The site on this Bacillota transcriptional regulator posed a mixed chemical problem: a binder had to cover aliphatic and aromatic side chains on helices and strands while accommodating the arginines and a glutamate around them. An 80-residue minibinder was varied against this surface. All structures and effects on binding were predicted by computation, and none was measured experimentally.

Target sequence: MLFSDITDCEMLVYRCIQEADNEIGLVGIMDELEKKYQKDWKRSTVCTFIAHLIEKGYVNGRREGRVFYYSSAINDKKFLEAQVKQFMNFWFDGSLEELVQYACLAKGISKKNAAEVVAAIKELEKK

Starting binder sequence: GPPGEPLSEEQFEYYYGQLMAFAAMVRRALRTGASRERLRELAEDLQEAIEDMASYPYPQFRELAEEFRELKRRIERALQ

In the starting model, the binder's first helix lay across the target's Leu26, Ala51, Ile54 and Phe68, while acidic residues on its second helix met the target's Arg63 and Arg66. Each mutant was made from and compared with the reference, meaning the best design up to that point.

## Mutant 1

Mutation of binder glutamine 18 to glutamate was predicted to be harmless, but gave no advantage and was not kept. Gln18, in the first helix, rested against the target's Leu26 and Phe68 and formed hydrogen bonds with Tyr70 and the Phe68 backbone. Glutamate preserved these contacts except the backbone bond, consistent with a carboxylate's inability to donate hydrogen bonds. A new bond from binder Tyr15 to target Arg63 may have compensated.

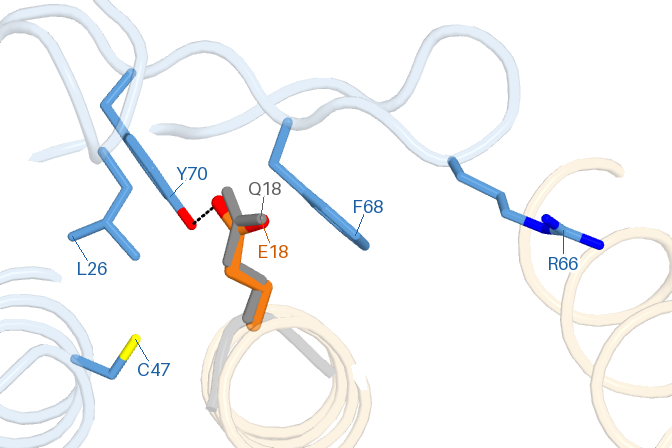
Binder glutamine 18 (gray) to glutamate (orange), with target Leu26, Cys47, Arg66, Phe68 and Tyr70 in blue. Dashes in these pictures mark polar contacts in a single prediction; the text counts only contacts that most of the models share.

## Mutant 2

When binder phenylalanine 22 was changed to leucine and arginine 28 to tyrosine, both in the first helix, predicted affinity increased. Leu22 maintained the contact with target Phe68. Tyr28 lay against target Gly57 but gave up the arginine's packing and backbone hydrogen bond with Glu55. Binder Ala21 and Met25 now reached target Tyr70 and Phe68, respectively, while binder Leu19 left Phe68. The helix may have seated better, although neither mutation could be credited separately. This mutant became the reference.

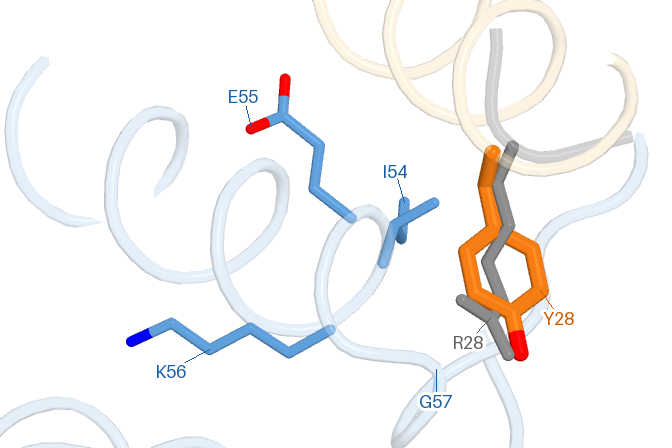
Binder arginine 28 to tyrosine, beside target Ile54, Glu55, Lys56 and Gly57.

## Mutant 3

Changing binder glutamate 13 to aspartate left predicted affinity about the same. This first-helix glutamate only grazed target Arg43, and the shorter aspartate made no lasting contact, so there was apparently little to lose. The reference stood.

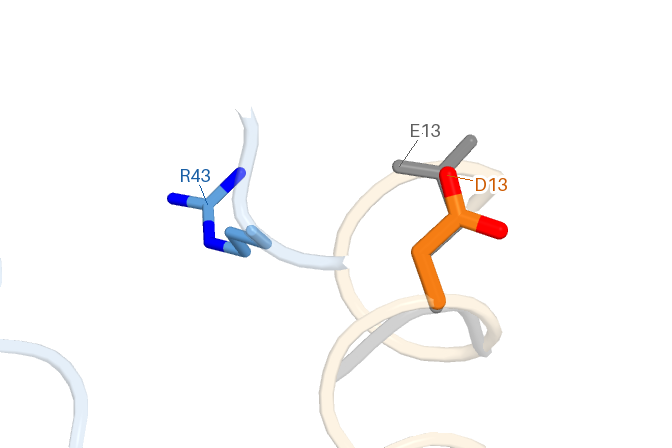
Binder glutamate 13 to aspartate, with target Arg43.

## Mutant 4

The calculation was indifferent to mutation of binder glutamine 18 to aspartate, which was not retained. The shorter side chain lost target Leu26 but still touched Phe68 and hydrogen-bonded to Tyr70. New contacts of binder Glu13 with target Arg43, and binder Tyr14 with target Val27, may have offset the loss.

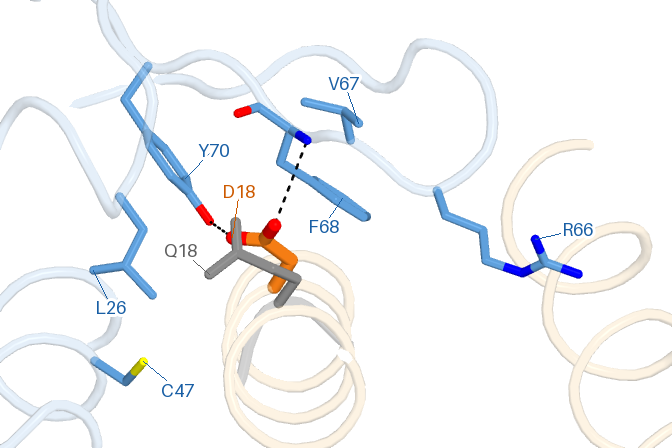
Binder glutamine 18 to aspartate, with target Leu26, Cys47, Phe68 and Tyr70.

## Mutant 5

Mutation of binder glutamine 18 to lysine was predicted to be very harmful and was discarded. The binder could not be placed reliably on the target, so no new contacts could be read. Plausibly, a positive charge was poorly tolerated where glutamine had met the target's nonpolar Leu26 and Phe68, on a surface already rich in arginine.

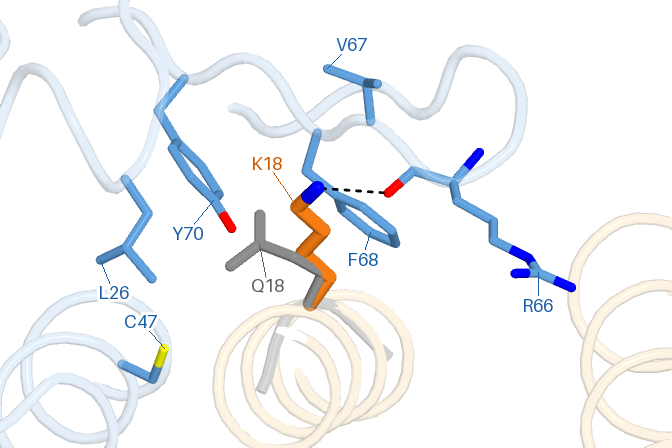
Binder glutamine 18 to lysine, with target Leu26, Arg66, Phe68 and Tyr70.

## Mutant 6

With binder glutamine 18 changed to methionine, predicted affinity was essentially unaltered, and the reference remained. Methionine leaned on the target's Arg63 and Phe68, without the Leu26 contact or the Tyr70 hydrogen bond. Packing shifted nearby: binder Met20 reached target Thr48 and Ala51, while binder Leu22 left target Phe68. Nonpolar contact could apparently substitute for the hydrogen bond in this background.

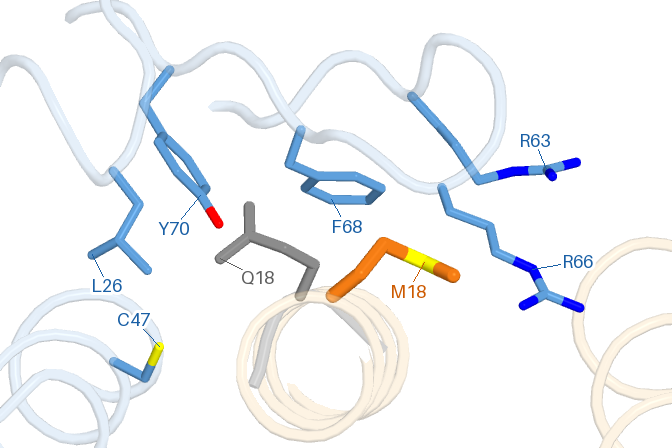
Binder glutamine 18 to methionine, with target Leu26, Arg63, Phe68 and Tyr70.

## Mutant 7

Mutation of binder alanine 21 to isoleucine was predicted to stabilize the complex. From the middle of the first helix, alanine had reached only target Tyr70. Isoleucine kept that contact and extended to Cys47, Ile50 and Ala51 on the target helix. The larger, branched side chain probably filled a hydrophobic space between helix and strand, shielding it from water. Ile21 was carried into the new reference.

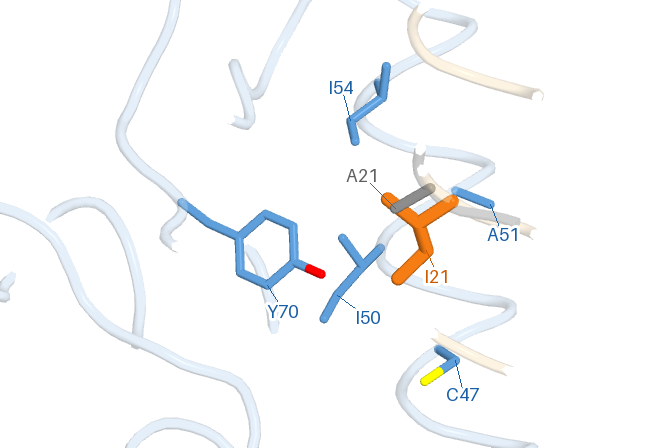
Binder alanine 21 to isoleucine, among target Cys47, Ile50, Ala51, Ile54 and Tyr70.

## Mutant 8

The binder mutations glutamine 18 to asparagine and tyrosine 56 to arginine were together disfavored by the calculation and were dropped. Asn18 still touched target Phe68 but lost Leu26 and the bond to Tyr70. Tyr56, in a binder loop, had lain against target Arg66 and hydrogen-bonded to it, whereas arginine found no stable partner, perhaps through charge repulsion. Either mutation could have accounted for the decline.

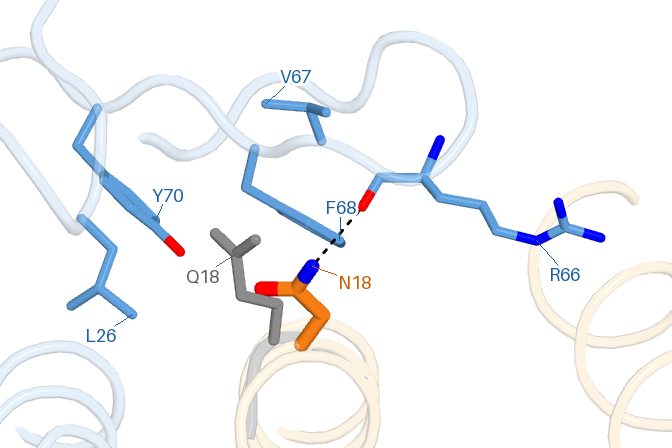
Binder glutamine 18 to asparagine, with target Leu26, Arg66, Phe68 and Tyr70.

## Mutant 9

After binder proline 3 was changed to tyrosine and glutamate 48 to arginine, predicted affinity was lower, and neither mutation was kept. Position 3, in a loop, had no persistent contact with the target in either form. Glu48, in the second helix, had formed a salt bridge with target Arg63, and arginine put a like charge there instead. This reversal was the likelier cause, though it was not tested alone.

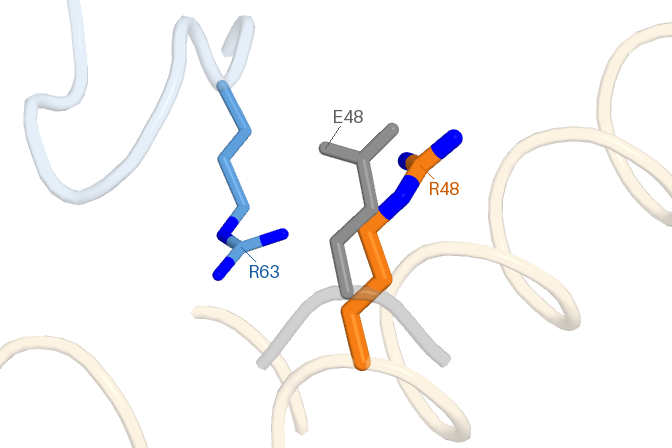
Binder glutamate 48 to arginine, with target Arg63.

## Mutant 10

Changing binder glutamine 18 to valine along with arginine 31 to tyrosine was predicted to destabilize the complex severely, so the reference was retained. No trustworthy binding arrangement emerged. Valine could not reproduce the glutamine's hydrogen bond to target Tyr70, and replacing Arg31, late in the first helix, may have removed its bond to the target's Glu55 backbone. Their contributions could not be separated.

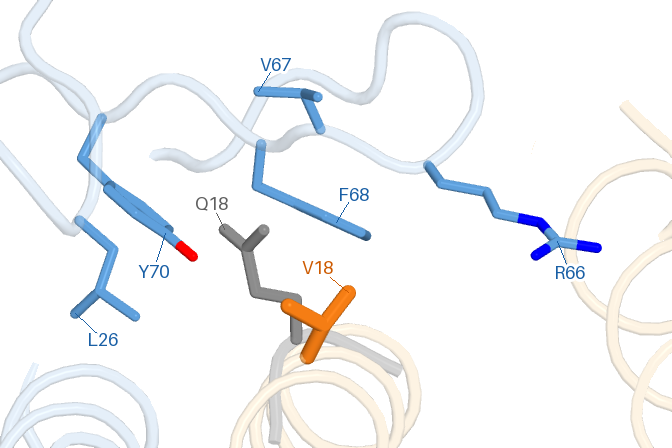
Binder glutamine 18 to valine, with target Leu26, Val67, Phe68 and Tyr70.

## Mutant 11

The binder's second helix was mutated at arginine 38 to tryptophan and aspartate 45 to serine, and predicted affinity decreased sharply. Arg38 had hydrogen-bonded to the backbone of target Gly61, which tryptophan merely brushed. Asp45 had rested against target Arg63, which serine scarcely reached. Both mutations thus reduced contact with the same target strand, and both were set aside.

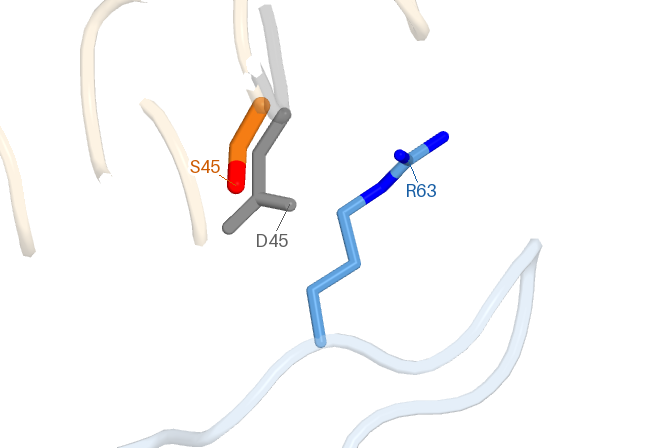
Binder aspartate 45 to serine in the double mutant, with target Arg63.

## Mutant 12

On its own, mutation of binder aspartate 45 to serine was strongly disfavored by the calculation and was not kept. Contact with target Arg63 again nearly vanished, and binder Gln18 lost its bond to target Tyr70. Serine therefore sufficed for a large penalty, leaving the effect of Trp38 unresolved. The aspartate's charge may have complemented Arg63 even without a modelled salt bridge.

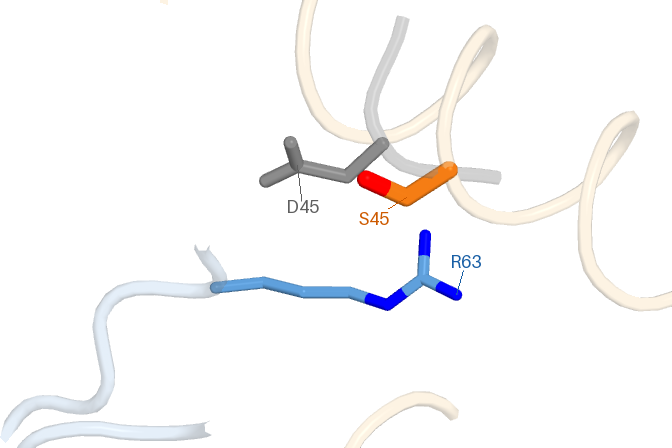
Binder aspartate 45 to serine, with target Arg63.

## Mutant 13

Mutating binder aspartate 45 to valine made predicted affinity much lower, and the reference stayed. Valine still lay against target Arg63, but binder Arg38 lost its bond to target Gly61, and binder Tyr28 left target Ile54. Together with the serine result, this suggested that position 45 needed the carboxylate, with neither polarity nor contact alone being enough.

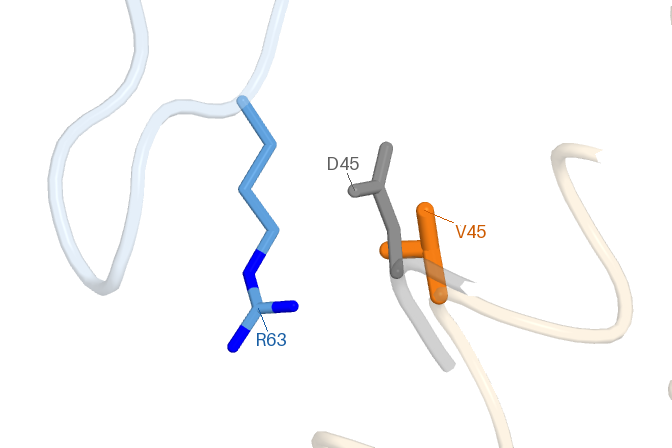
Binder aspartate 45 to valine, with target Arg63.

## Mutant 14

Mutation of binder glutamine 18 to aspartate, now in the presence of Ile21, was predicted to be highly harmful and was rejected. Asp18 kept target Phe68 and gained a salt bridge with Arg43, but lost Leu26 and the Tyr70 hydrogen bond. Binder Ile21 also parted from target Ala51. The same mutation had been neutral alongside Ala21, so the bulkier isoleucine may have left the helix less freedom to adjust to a short side chain.

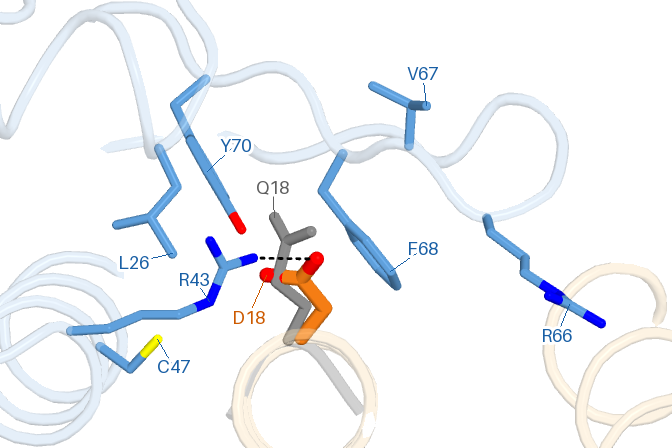
Binder glutamine 18 to aspartate, with target Leu26, Arg43, Phe68 and Tyr70.

## Mutant 15

Changing binder tyrosine 28 to leucine greatly decreased predicted affinity. In the reference, the ring spanned the target's Ile54, Glu55 and Gly57, where a helix gave way to a loop. Leucine reached only Ile54. A broad, flat side chain probably covered this patch better, and tyrosine was retained.

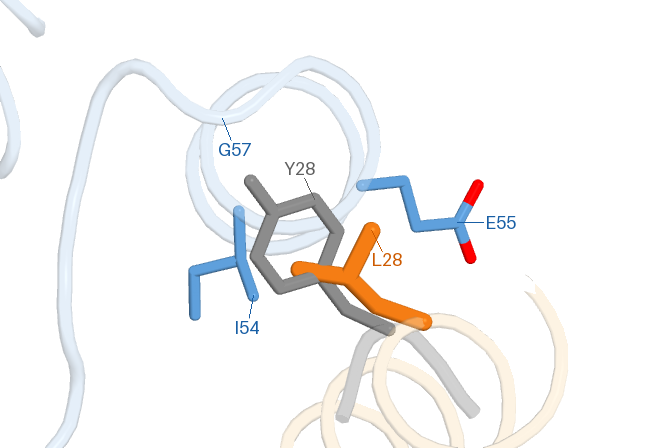
Binder tyrosine 28 to leucine, with target Ile54, Glu55 and Gly57.

## Mutant 16

Mutation of binder tyrosine 14 to glycine was predicted to be helpful. This first-helix tyrosine had pressed against target Leu26 and Arg43, whereas glycine only skimmed those residues and Cys47. Neighbouring binder Glu13, however, now settled against target Arg43 and hydrogen-bonded to both the side chain and backbone of Ser44. Binder Met25 lost target Phe68. Removing the ring may have let Glu13 approach, an uncertain explanation given that glycine usually sacrifices both packing and helix stability. The mutant became the reference.

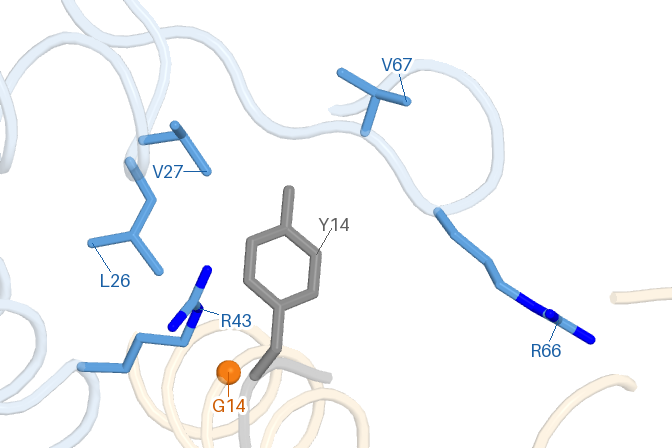
Binder tyrosine 14 to glycine, with target Leu26, Val27, Arg43, Arg66 and Val67.

## Mutant 17

Mutation of binder arginine 31 to threonine was neither favored nor disfavored by the calculation, and was not adopted. The hydrogen bond to the target's Glu55 backbone disappeared, and threonine formed no lasting contact in its place. That bond apparently contributed little.

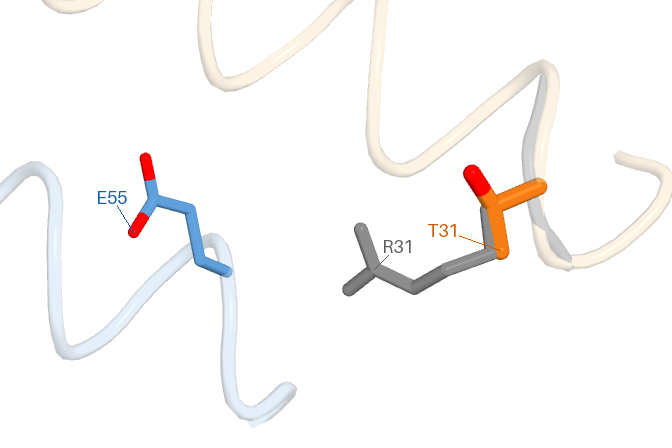
Binder arginine 31 to threonine, with target Glu55.

## The resulting design

Mutant 16 was the best design overall, with much higher predicted affinity than the start and a confidently modelled interface. It carried tyrosine 14 to glycine, alanine 21 to isoleucine, phenylalanine 22 to leucine and arginine 28 to tyrosine.

Final binder sequence: GPPGEPLSEEQFEGYYGQLMILAAMVRYALRTGASRERLRELAEDLQEAIEDMASYPYPQFRELAEEFRELKRRIERALQ

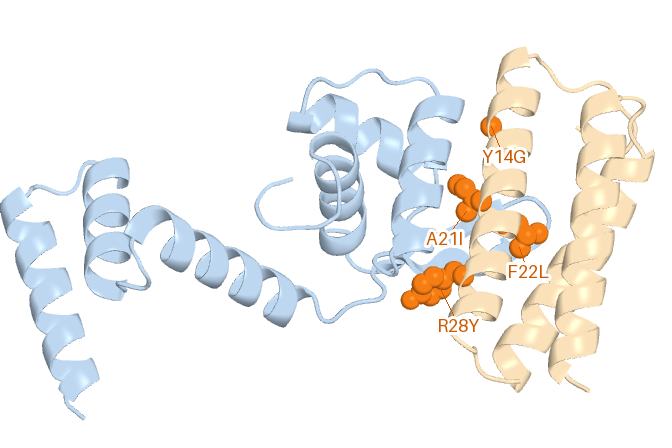
The final complex, with the target in pale blue, the binder in pale orange and side chains that differ from the start as orange spheres.

The predictions favored a first helix with a well-filled hydrophobic face. This meant a branched aliphatic residue at binder position 21 against target Cys47, Ile50, Ala51 and Tyr70, and tyrosine rather than leucine at 28, over target Ile54, Glu55 and Gly57. Binder Leu22 and Met25 covered target Phe68 and Ile54. At binder position 14, glycine was preferred to tyrosine, possibly because it let Glu13 reach target Ser44. Glutamine remained the safest choice at 18: glutamate and methionine were tolerated but tried only before Ile21, and aspartate only in its absence. Binder Arg31 appeared dispensable.

Around this core, the predictions favored acidic binder residues facing the target's arginines, most clearly Asp45 and probably Glu48 at Arg63. Binder Glu10 and Asp52, never varied, paired with target Arg43 and Arg66, and binder Tyr56 also engaged Arg66. The calculations argued against removing the carboxylate at 45, placing lysine at 18 or combining Asp18 with Ile21. On the weaker evidence of double mutants, they also discouraged asparagine or valine at 18 and arginine at 48 or 56.